Substitutions in a nanobody directed at a Zooshikella HEAT repeat protein

The target was a HEAT repeat domain-containing protein from Zooshikella, possibly a single domain of it: MLLADSLAESDWNKLKKIWTIKNISWQRRFADVLSAVDSPSACTVLIDMLYSDNDEVLEEVVDSLHSILQSNIHKFSLTNSQRDKLSSFLKRCGRLYKPKVELLLSSSN

The starting nanobody, numbered sequentially along its chain, was: EVQLVESGGGLVQAGESLRLSCAASGSIASDALFGWYRQPPGKQREGVAAIDEYDEAYYAESVKGRFAISKANAKNTVYLQMNSLRPEDTAVYYCKVQSPSAPYWGQGTQVTVSS

A model of the two together, with the target as the first chain:
């Protein structure tokens, strides 16, 4: 956890390349950790993780983006493709995640 | 806009090898990340291997030592050499190119490994 706050830009660039090939457990933990890192690079990686095909990872990503949104420390925007991914997830996600997904969609361009 | 065409899938017996190819065309960023993903029967798609603009390769633990990703930059073609195949490697294999705006995916090629 504490080491994530000290990562160099080259470390973030490597993490952007490897997260998709880590197992699901690792990806979920990674998404959680990213919500606590005070770095624009961490937020960028978390947004990229919206492209995951795994719903458990998406649940964690939604939780983490929602936490960032509520904190108001970082502003972020989503591309149309990323918004489409969230809209699709909204149709199938559990009841606890629907309000979070709706807020993310309404609060991003 | 990027188009991806996978080839090289098929039916093989355990222990045999296959080589997958992915030809990419269109406007591909010089720092594009090429990857192979697979969707086993009844499971969600998972990452297998990736190769970056410096030809650094990254592998899932389940395939390290058996699979090798490589790239022919002049042809915008990425390969996946799959050795020592096991029945659990049975999946539809997808090529992916990560661009700044969105990932691009191929249509997939079936790999079936019989015991």
């Amino acid at each position: 956890m504490l080491l994530a706050d000290s990562l160099a830009e080259s470390d973030w660039n490597k993490l952007k390349k490897i997260w998709t090939i880590k197992n699901i457990s690792w990806q979920r933990r990674f998404a959680d950790v990213l919500s606590a890192v005070d770095s624009p690079s961490a937020c960028t990686v978390l947004i990229d993780m919206l492209y995951s095909d795994n719903d458990e990872v998406l649940e964690e990503v939604v939780d983490s983006l929602h936490s960032i949104l509520q904190s108001n420390i970082h502003k972020f925007s989503l591309t149309n493709s990323q918004r489409d991914k969230l809209s699709s997830f909204l149709k199938r996600c559990g009841r606890l995640y629907k309000p979070k997904v709706e807020l993310l969609l309404s609060s991003s361009n | 806009e990027v188009q991806l065409v996978e080839s090289g899938g098929g039916l093989v017996q355990a222990g045999e090898s296959l080589r997958l190819s992915c030809a990419a065309s269109g406007s591909i960023a010089s720092d594009a990340l090429f990857g192979w993903y697979r969707q086993p029967p009844g499971k969600q798609r998972e990452g297998v291997a990736a190769i970056d603009e410096y030809d650094e390769a990254y592998y899932a633990e389940s395939v390290k030592g058996r699979f090798a990703i490589s790239k022919a930059n002049a042809k915008n073609t990425v390969y996946l050499q799959m050795n020592s195949l096991r029945p659990e490697d049975t999946a539809v294999y997808y090529c992916k190119v990560q661009s700044p705006s969105a990932p691009y995916w191929g249509q997939g090629t079936q790999v079936t490994v019989s015991s």

All structures and binding outcomes described here were computed, not measured.

Trial 1. L33H/Y58F altered two binder residues: L33 in CDR1, which lay against target K17, and Y58 in CDR2, which lay against target K17 and I18. The variant was predicted to bind more loosely than the parent sequence, here the starting design, and was discarded. No reliable binding pose emerged. Either the polar histidine or the loss of the tyrosine hydroxyl could have been responsible.

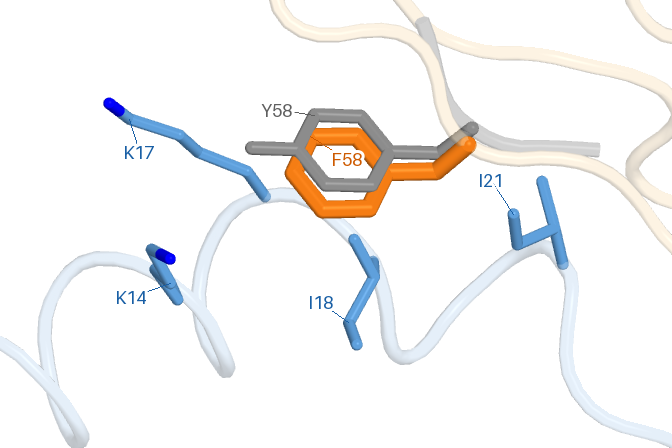
Y58F near target K14, K17, I18 and I21, with the old side chain in gray, the new one in orange and target residues in blue. Dashes in these pictures mark polar contacts in a single prediction; a bond that most other predictions lack is treated as absent in the text.

Trial 2. L33E/Y58W changed the same two binder residues flanking target K17. Predicted binding fell sharply, and the pair was dropped. The complex could not be modeled with confidence. Glutamate can pair with lysine, but here it may have cost a nonpolar contact with the lysine's hydrocarbon stem, or the larger tryptophan may have fitted poorly.

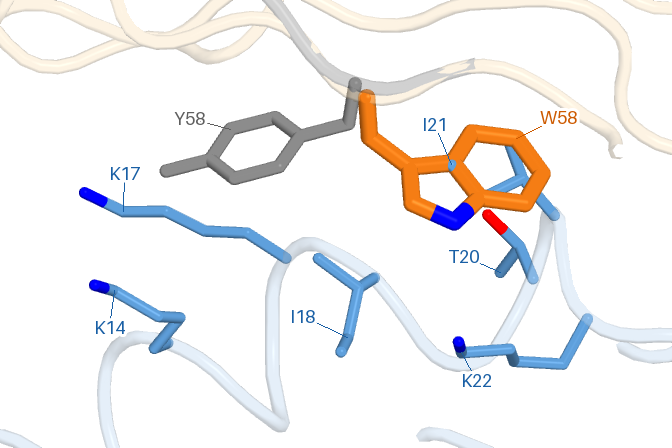
Y58W, with the variant laid onto the parent's pose, near target K14, K17, I18, T20, I21 and K22.

Trial 3. Q98K/S101N changed CDR3, where Q98 had no steady target contact and the backbone of S101 hydrogen-bonded to target Y51. The variant was predicted to be the stronger binder and became the parent sequence. K98 formed a salt bridge with target D48 and a hydrogen bond to the backbone of target K16, while N101 only grazed Y51. The new charge pair was a plausible source of the gain, although this trial did not separate the substitutions.

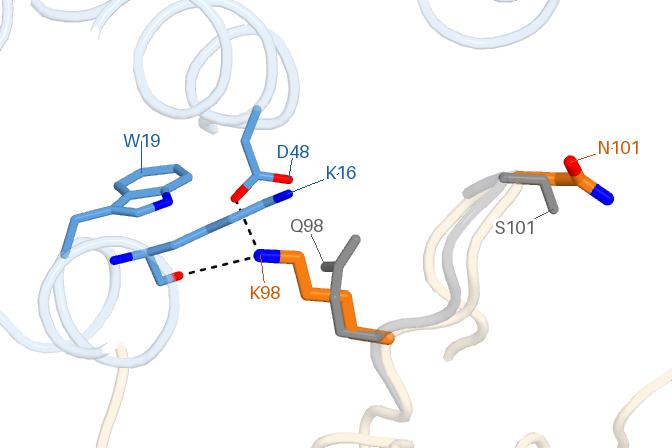
Q98K and S101N, with target K16, W19 and D48.

Trial 4. L33I/P103G replaced the binder leucine resting on target K17 and the CDR3 proline resting on target Y51. When the pair was modeled, the complex was greatly destabilized, and neither substitution was kept. No dependable pose was found. Isoleucine branches closer to the backbone than leucine, and glycine removes a side chain while loosening the loop, so either could have disturbed the fit.

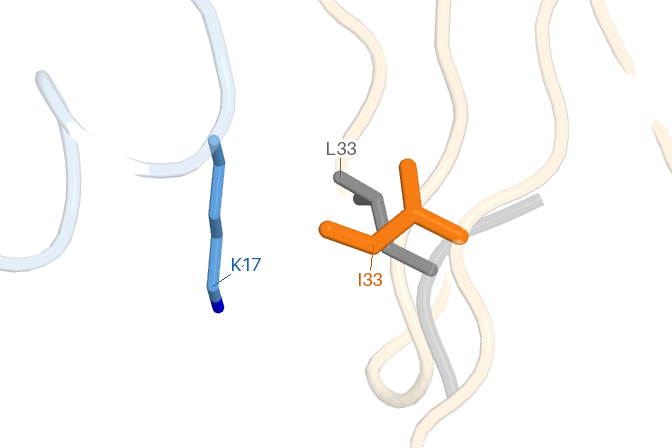
L33I beside target K17.

Trial 5. P103A changed only the binder proline that packed against target Y51. Predicted binding was much stronger, and the variant became the parent sequence. A103 still packed against Y51, which now also met the side chain of binder K98 and hydrogen-bonded to binder K96 and the backbone of binder P100. Framework Y37 lost its contacts with target T20, and framework Q44 lost its packing against target N54. Removing the rigid ring probably let CDR3 settle around Y51, with the methyl group preserving a nonpolar contact.

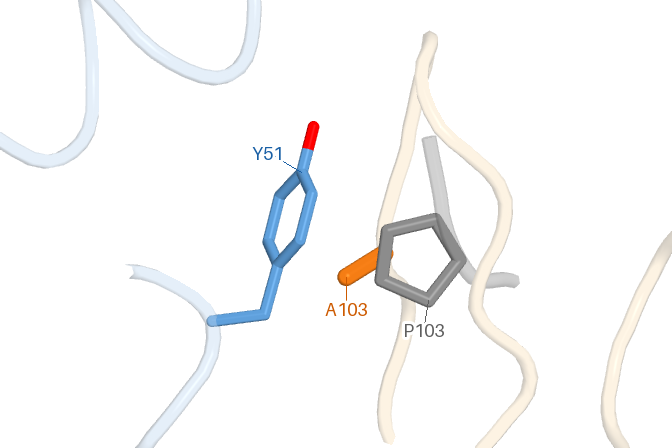
P103A beside target Y51.

Trial 6. K98Y/A102D replaced binder K98, which now packed against target D48 and Y51 and salt-bridged to D48, and binder A102, which only brushed target Y51 and S81. The pair was predicted to reduce affinity greatly and was set aside. The model gave no trustworthy pose. Losing a positive charge and adding a negative one probably suited this acidic region poorly, though the two effects could not be told apart.

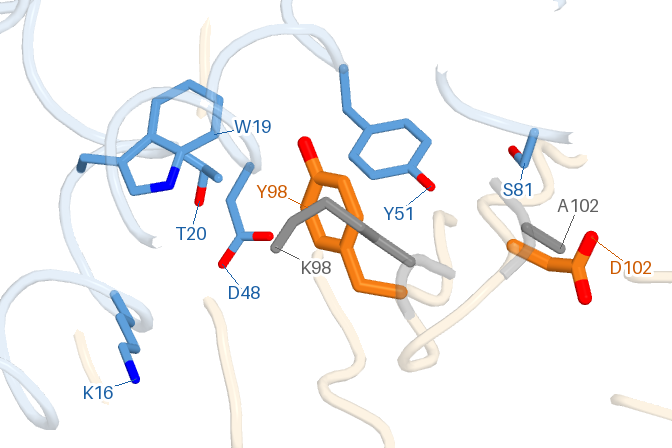
K98Y and A102D, with target K16, W19, T20, D48, Y51 and S81.

Trial 7. N101S restored the starting residue at a CDR3 position that lightly touched target Y51, T79 and S81. The variant was computed to be about indistinguishable from the parent sequence, which kept N101. Serine made the same faint contacts. The side chain here appeared to matter little, which pointed to Q98K as the useful substitution in trial 3.

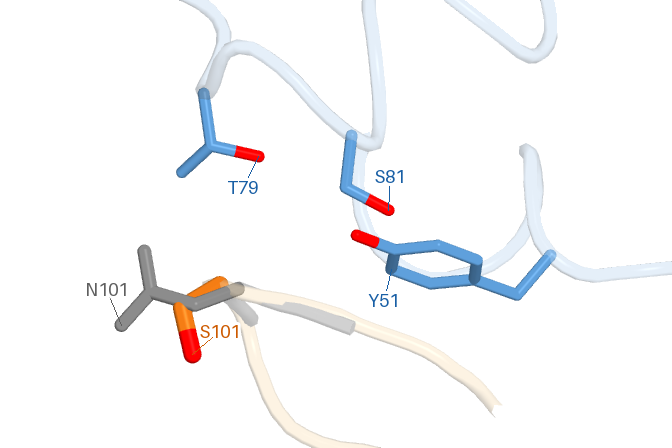
N101S, with target Y51, T79 and S81.

Trial 8. L33Q/P100V replaced binder L33, which lay against target K17, and CDR3 residue P100, whose backbone hydrogen-bonded to target Y51, T79 and Q82. Predicted binding dropped steeply, and the pair was not retained. V100 kept all three hydrogen bonds, while Q33 still packed against K17 and added a hydrogen bond to its backbone. The contacts did not explain the loss, although partly burying a polar amide in place of leucine may have carried a cost.

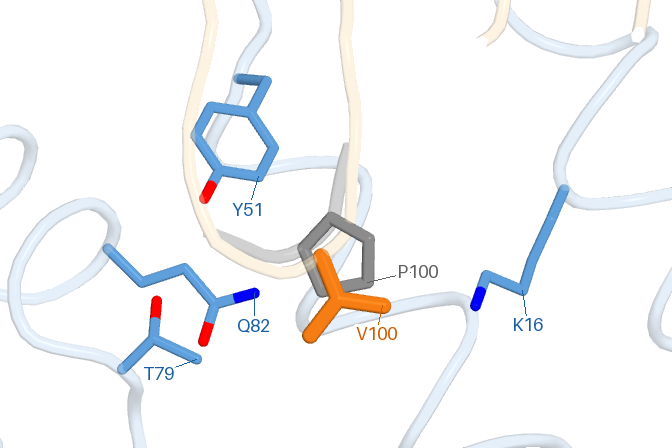
P100V, with target K16, Y51, T79 and Q82.

Trial 9. L33I was made alone, exchanging the binder leucine against target K17 for its isomer. The variant was predicted to be a far weaker binder, and L33 stayed. I33 still packed against K17, and binder Y37 regained contact with target T20, so no missing contact accounted for the result. Because size and hydrophobicity were essentially unchanged, the position probably depended on leucine's particular shape.

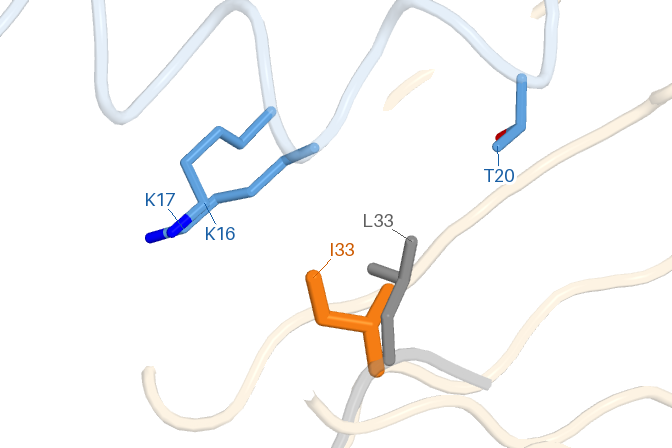
L33I, with target K16, K17 and T20.

Trial 10. A102W placed a large aromatic residue in CDR3 where alanine had just reached target Y51 and S81. The modeled complex was strongly destabilized, and the substitution was dropped. The backbone of W102 hydrogen-bonded to Y51, but binder P100 lost its hydrogen bond to target T79. The bulky ring may have shifted the loop without finding useful packing of its own.

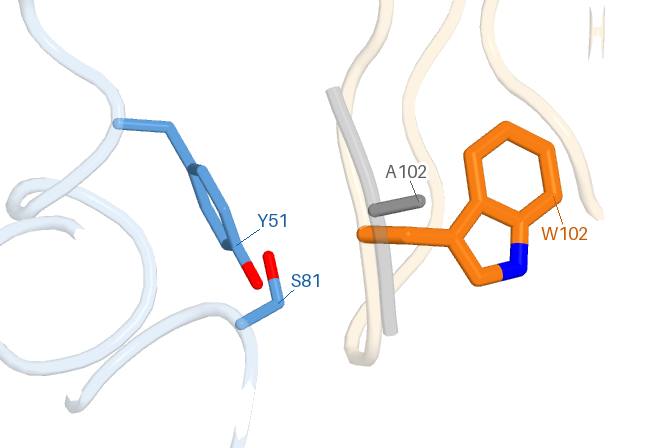
A102W, with target Y51 and S81.

Trial 11. A103S added a hydroxyl to the binder alanine that packed against target Y51. Binding was predicted to be much weaker, so A103 was retained. S103 made only glancing contact with target Y51 and S81, and binder P100 lost its hydrogen bonds to target Y51 and T79, although binder K98 gained one to the backbone of target K16. A small nonpolar group apparently seated the loop against the tyrosine better than a small polar one.

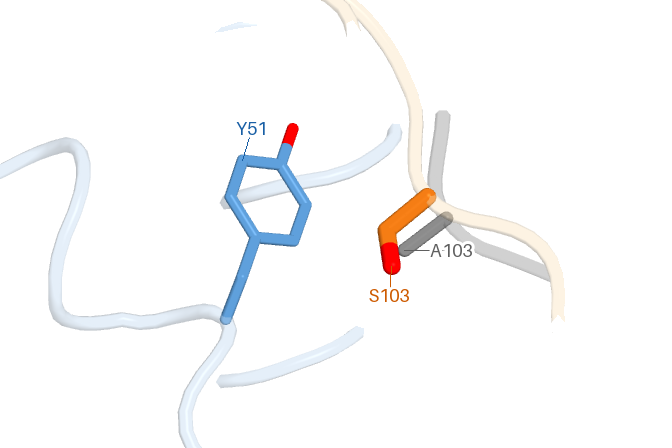
A103S beside target Y51.

Trial 12. K98H replaced the binder lysine that salt-bridged to target D48 and packed against D48 and Y51. It was computed to be a strongly affinity-reducing change and was not kept. H98 hydrogen-bonded to D48 and packed against it, and the backbone of binder N101 gained a hydrogen bond to target S81. However, the salt bridge and the packing of residue 98 against Y51 were gone. Histidine, shorter and mostly uncharged, probably could not fill both of lysine's roles.

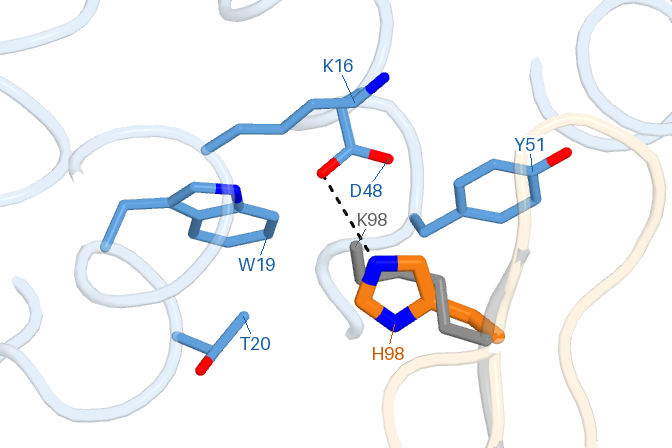
K98H, with target K16, W19, T20, D48 and Y51.

Trial 13. K98Q/P100T changed the binder lysine paired with target D48 and the proline whose backbone bonded to target Y51, T79 and Q82. The variant was predicted to bind more loosely than the parent sequence and was discarded. Q98 packed against Y51 and hydrogen-bonded to the backbone of D48, but made no salt bridge. T100 kept the bonds to Y51 and Q82 only, and the backbone of binder A102 gained one to Y51. The missing charge was a likely contributor.

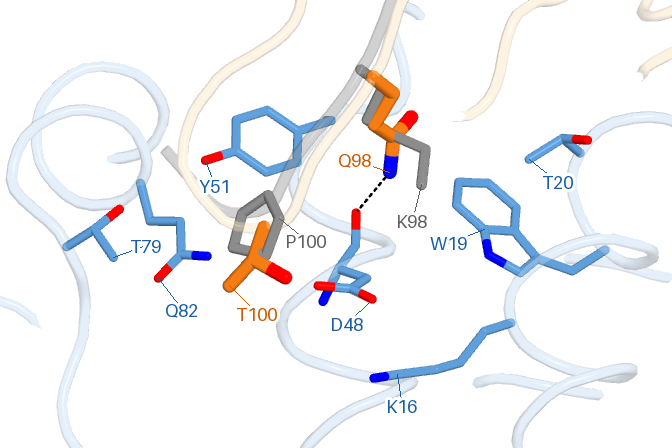
K98Q and P100T, with target K16, W19, T20, D48, Y51, T79 and Q82.

Trial 14. K98Q alone returned the binder's salt-bridge partner for target D48 to the starting glutamine. Predicted binding went down markedly, and K98 stayed. Q98 and binder A102 made the same contacts as in trial 13. Since packing against target Y51 survived, the loss suggested that the positive charge itself mattered. P100T had apparently softened the penalty in the previous trial, for reasons the contacts did not reveal.

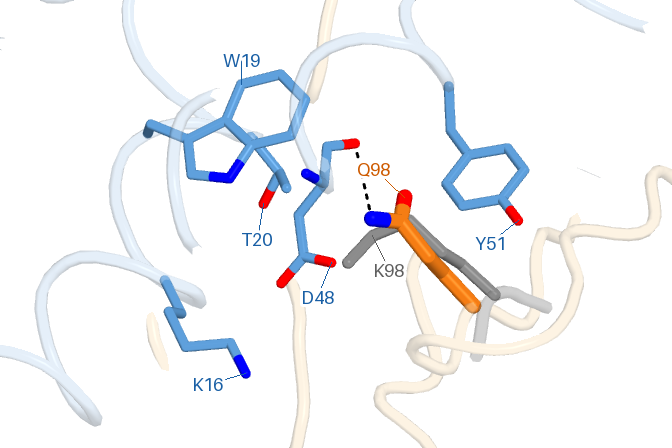
K98Q, with target K16, W19, T20, D48 and Y51.

Trial 15. P100A removed the ring from the binder residue whose backbone bonded to target Y51, T79 and Q82. The variant was predicted to be neither appreciably stronger nor weaker, and the parent sequence was unchanged. A100 lost the bond to T79, while binder K98 gained one to the backbone of target K16 and the backbone of binder A102 gained one to Y51. Position 100 worked through its main chain, which probably explained why alanine could stand in.

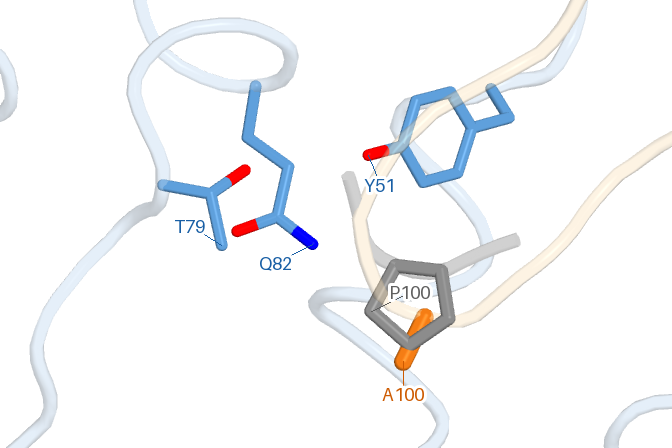
P100A, with target Y51, T79 and Q82.

Trial 16. D52W/Y58W altered CDR2, where D52 packed against and salt-bridged to target K17, and Y58 lay against target K14, K17 and I18. In the model the complex was severely destabilized, and the pair was dropped. No convincing pose remained. Two tryptophans may have crowded this helical surface, and one of them also removed a countercharge for K17.

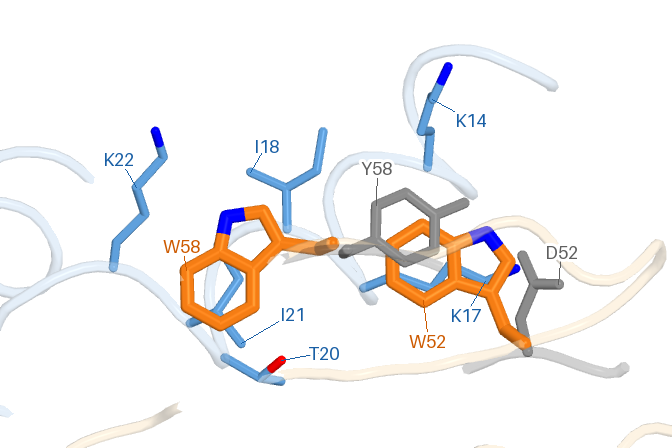
D52W and Y58W, with the variant laid onto the parent's pose, near target K14, K17, I18, T20, I21 and K22.

Trial 17. D52Y changed only the binder aspartate paired with target K17. Binding was predicted to be far weaker, and D52 was kept. The variant could not be placed reliably on the target. An aromatic ring can stack against lysine, but this site appeared to favor a compact carboxylate, consistent with trial 16. Whether lost charge or added bulk mattered more remained unresolved.

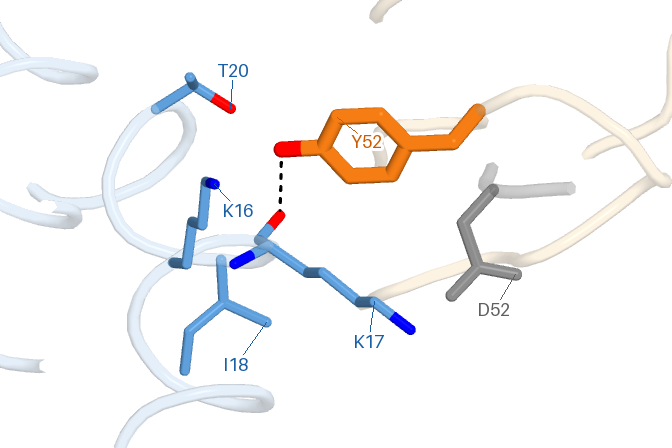
D52Y, with target K16, K17, I18 and T20.

Trial 18. A50E lengthened a CDR2 residue that was in marginal contact with target T20 and I21. It was predicted to reduce affinity greatly and was not carried forward. The binding pose became uncertain. Glutamate probably forced a larger, charged group against a confined and largely nonpolar patch, so the alanine's light contact need not have meant spare room.

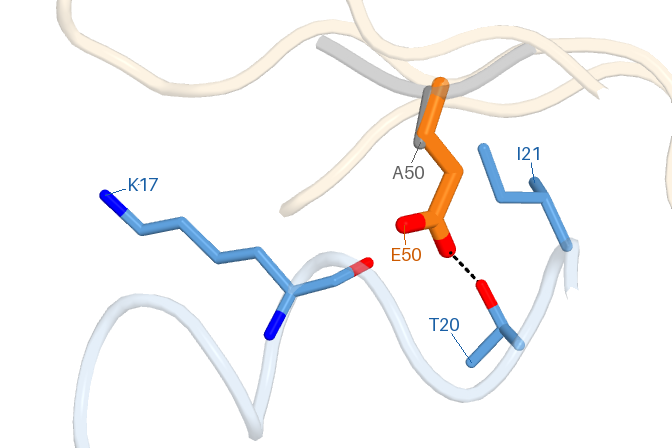
A50E, with target K17, T20 and I21.

Trial 19. P100M/N101L replaced binder P100, bonded through its backbone to target Y51, T79 and Q82, and binder N101, which skimmed target Y51, T79 and S81. Predicted binding was about level with the parent sequence, which was retained. M100 kept the bonds to Y51 and Q82, and the backbones of binder L101 and A102 also bonded to Y51. Binder K98 gained contacts with target K16 and W19. The new hydrophobic side chains found no evident packing, which probably explained their small effect.

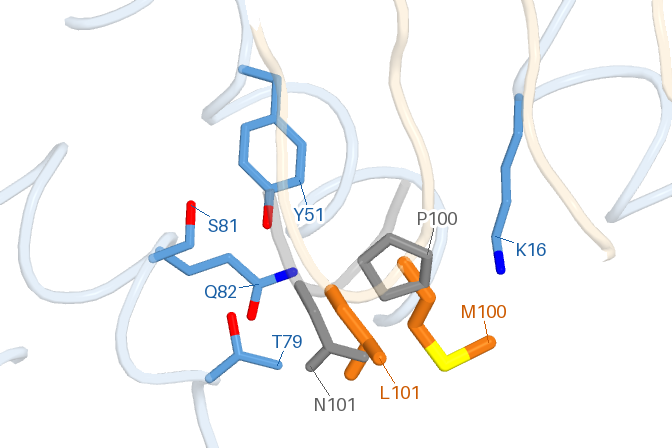
P100M and N101L, with target K16, Y51, T79, S81 and Q82.

The best design was the one from trial 5, carrying Q98K/S101N/P103A. It was predicted to bind far better than the starting nanobody, with a confidently modeled interface.

Its sequence was: EVQLVESGGGLVQAGESLRLSCAASGSIASDALFGWYRQPPGKQREGVAAIDEYDEAYYAESVKGRFAISKANAKNTVYLQMNSLRPEDTAVYYCKVKSPNAAYWGQGTQVTVSS

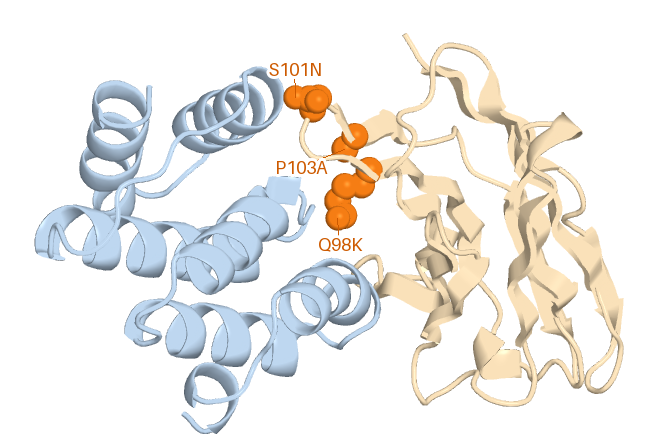
The final complex, with the target in pale blue, the binder in pale orange and side chains that differ from the start as orange spheres.

The predictions favored a binder that held two main sites. At target D48 and Y51, they called for lysine at binder position 98, supplying both charge and packing, and for small, nonpolar alanine at 103, supported by hydrogen bonds from K96 and the backbone of residue 100. At target K17, they favored leucine at binder position 33 and aspartate at 52. Binder Y58 also covered this site, though it was never varied alone. The binder's E53 salt bridge to target K17 and its framework contacts, Q44 with target N54 and R45 and W105 with target D53, were present but untested.

Binder positions 100 and 101 accepted several side chains without predicted gain. The predictions argued against uncharged residues at 98, proline or serine at 103, even the conservative isoleucine at 33, an aromatic ring at 52, glutamate at 50 and tryptophan at 102. Overall, they favored matched charges for target K17 and D48 and a close, nonpolar fit against target Y51.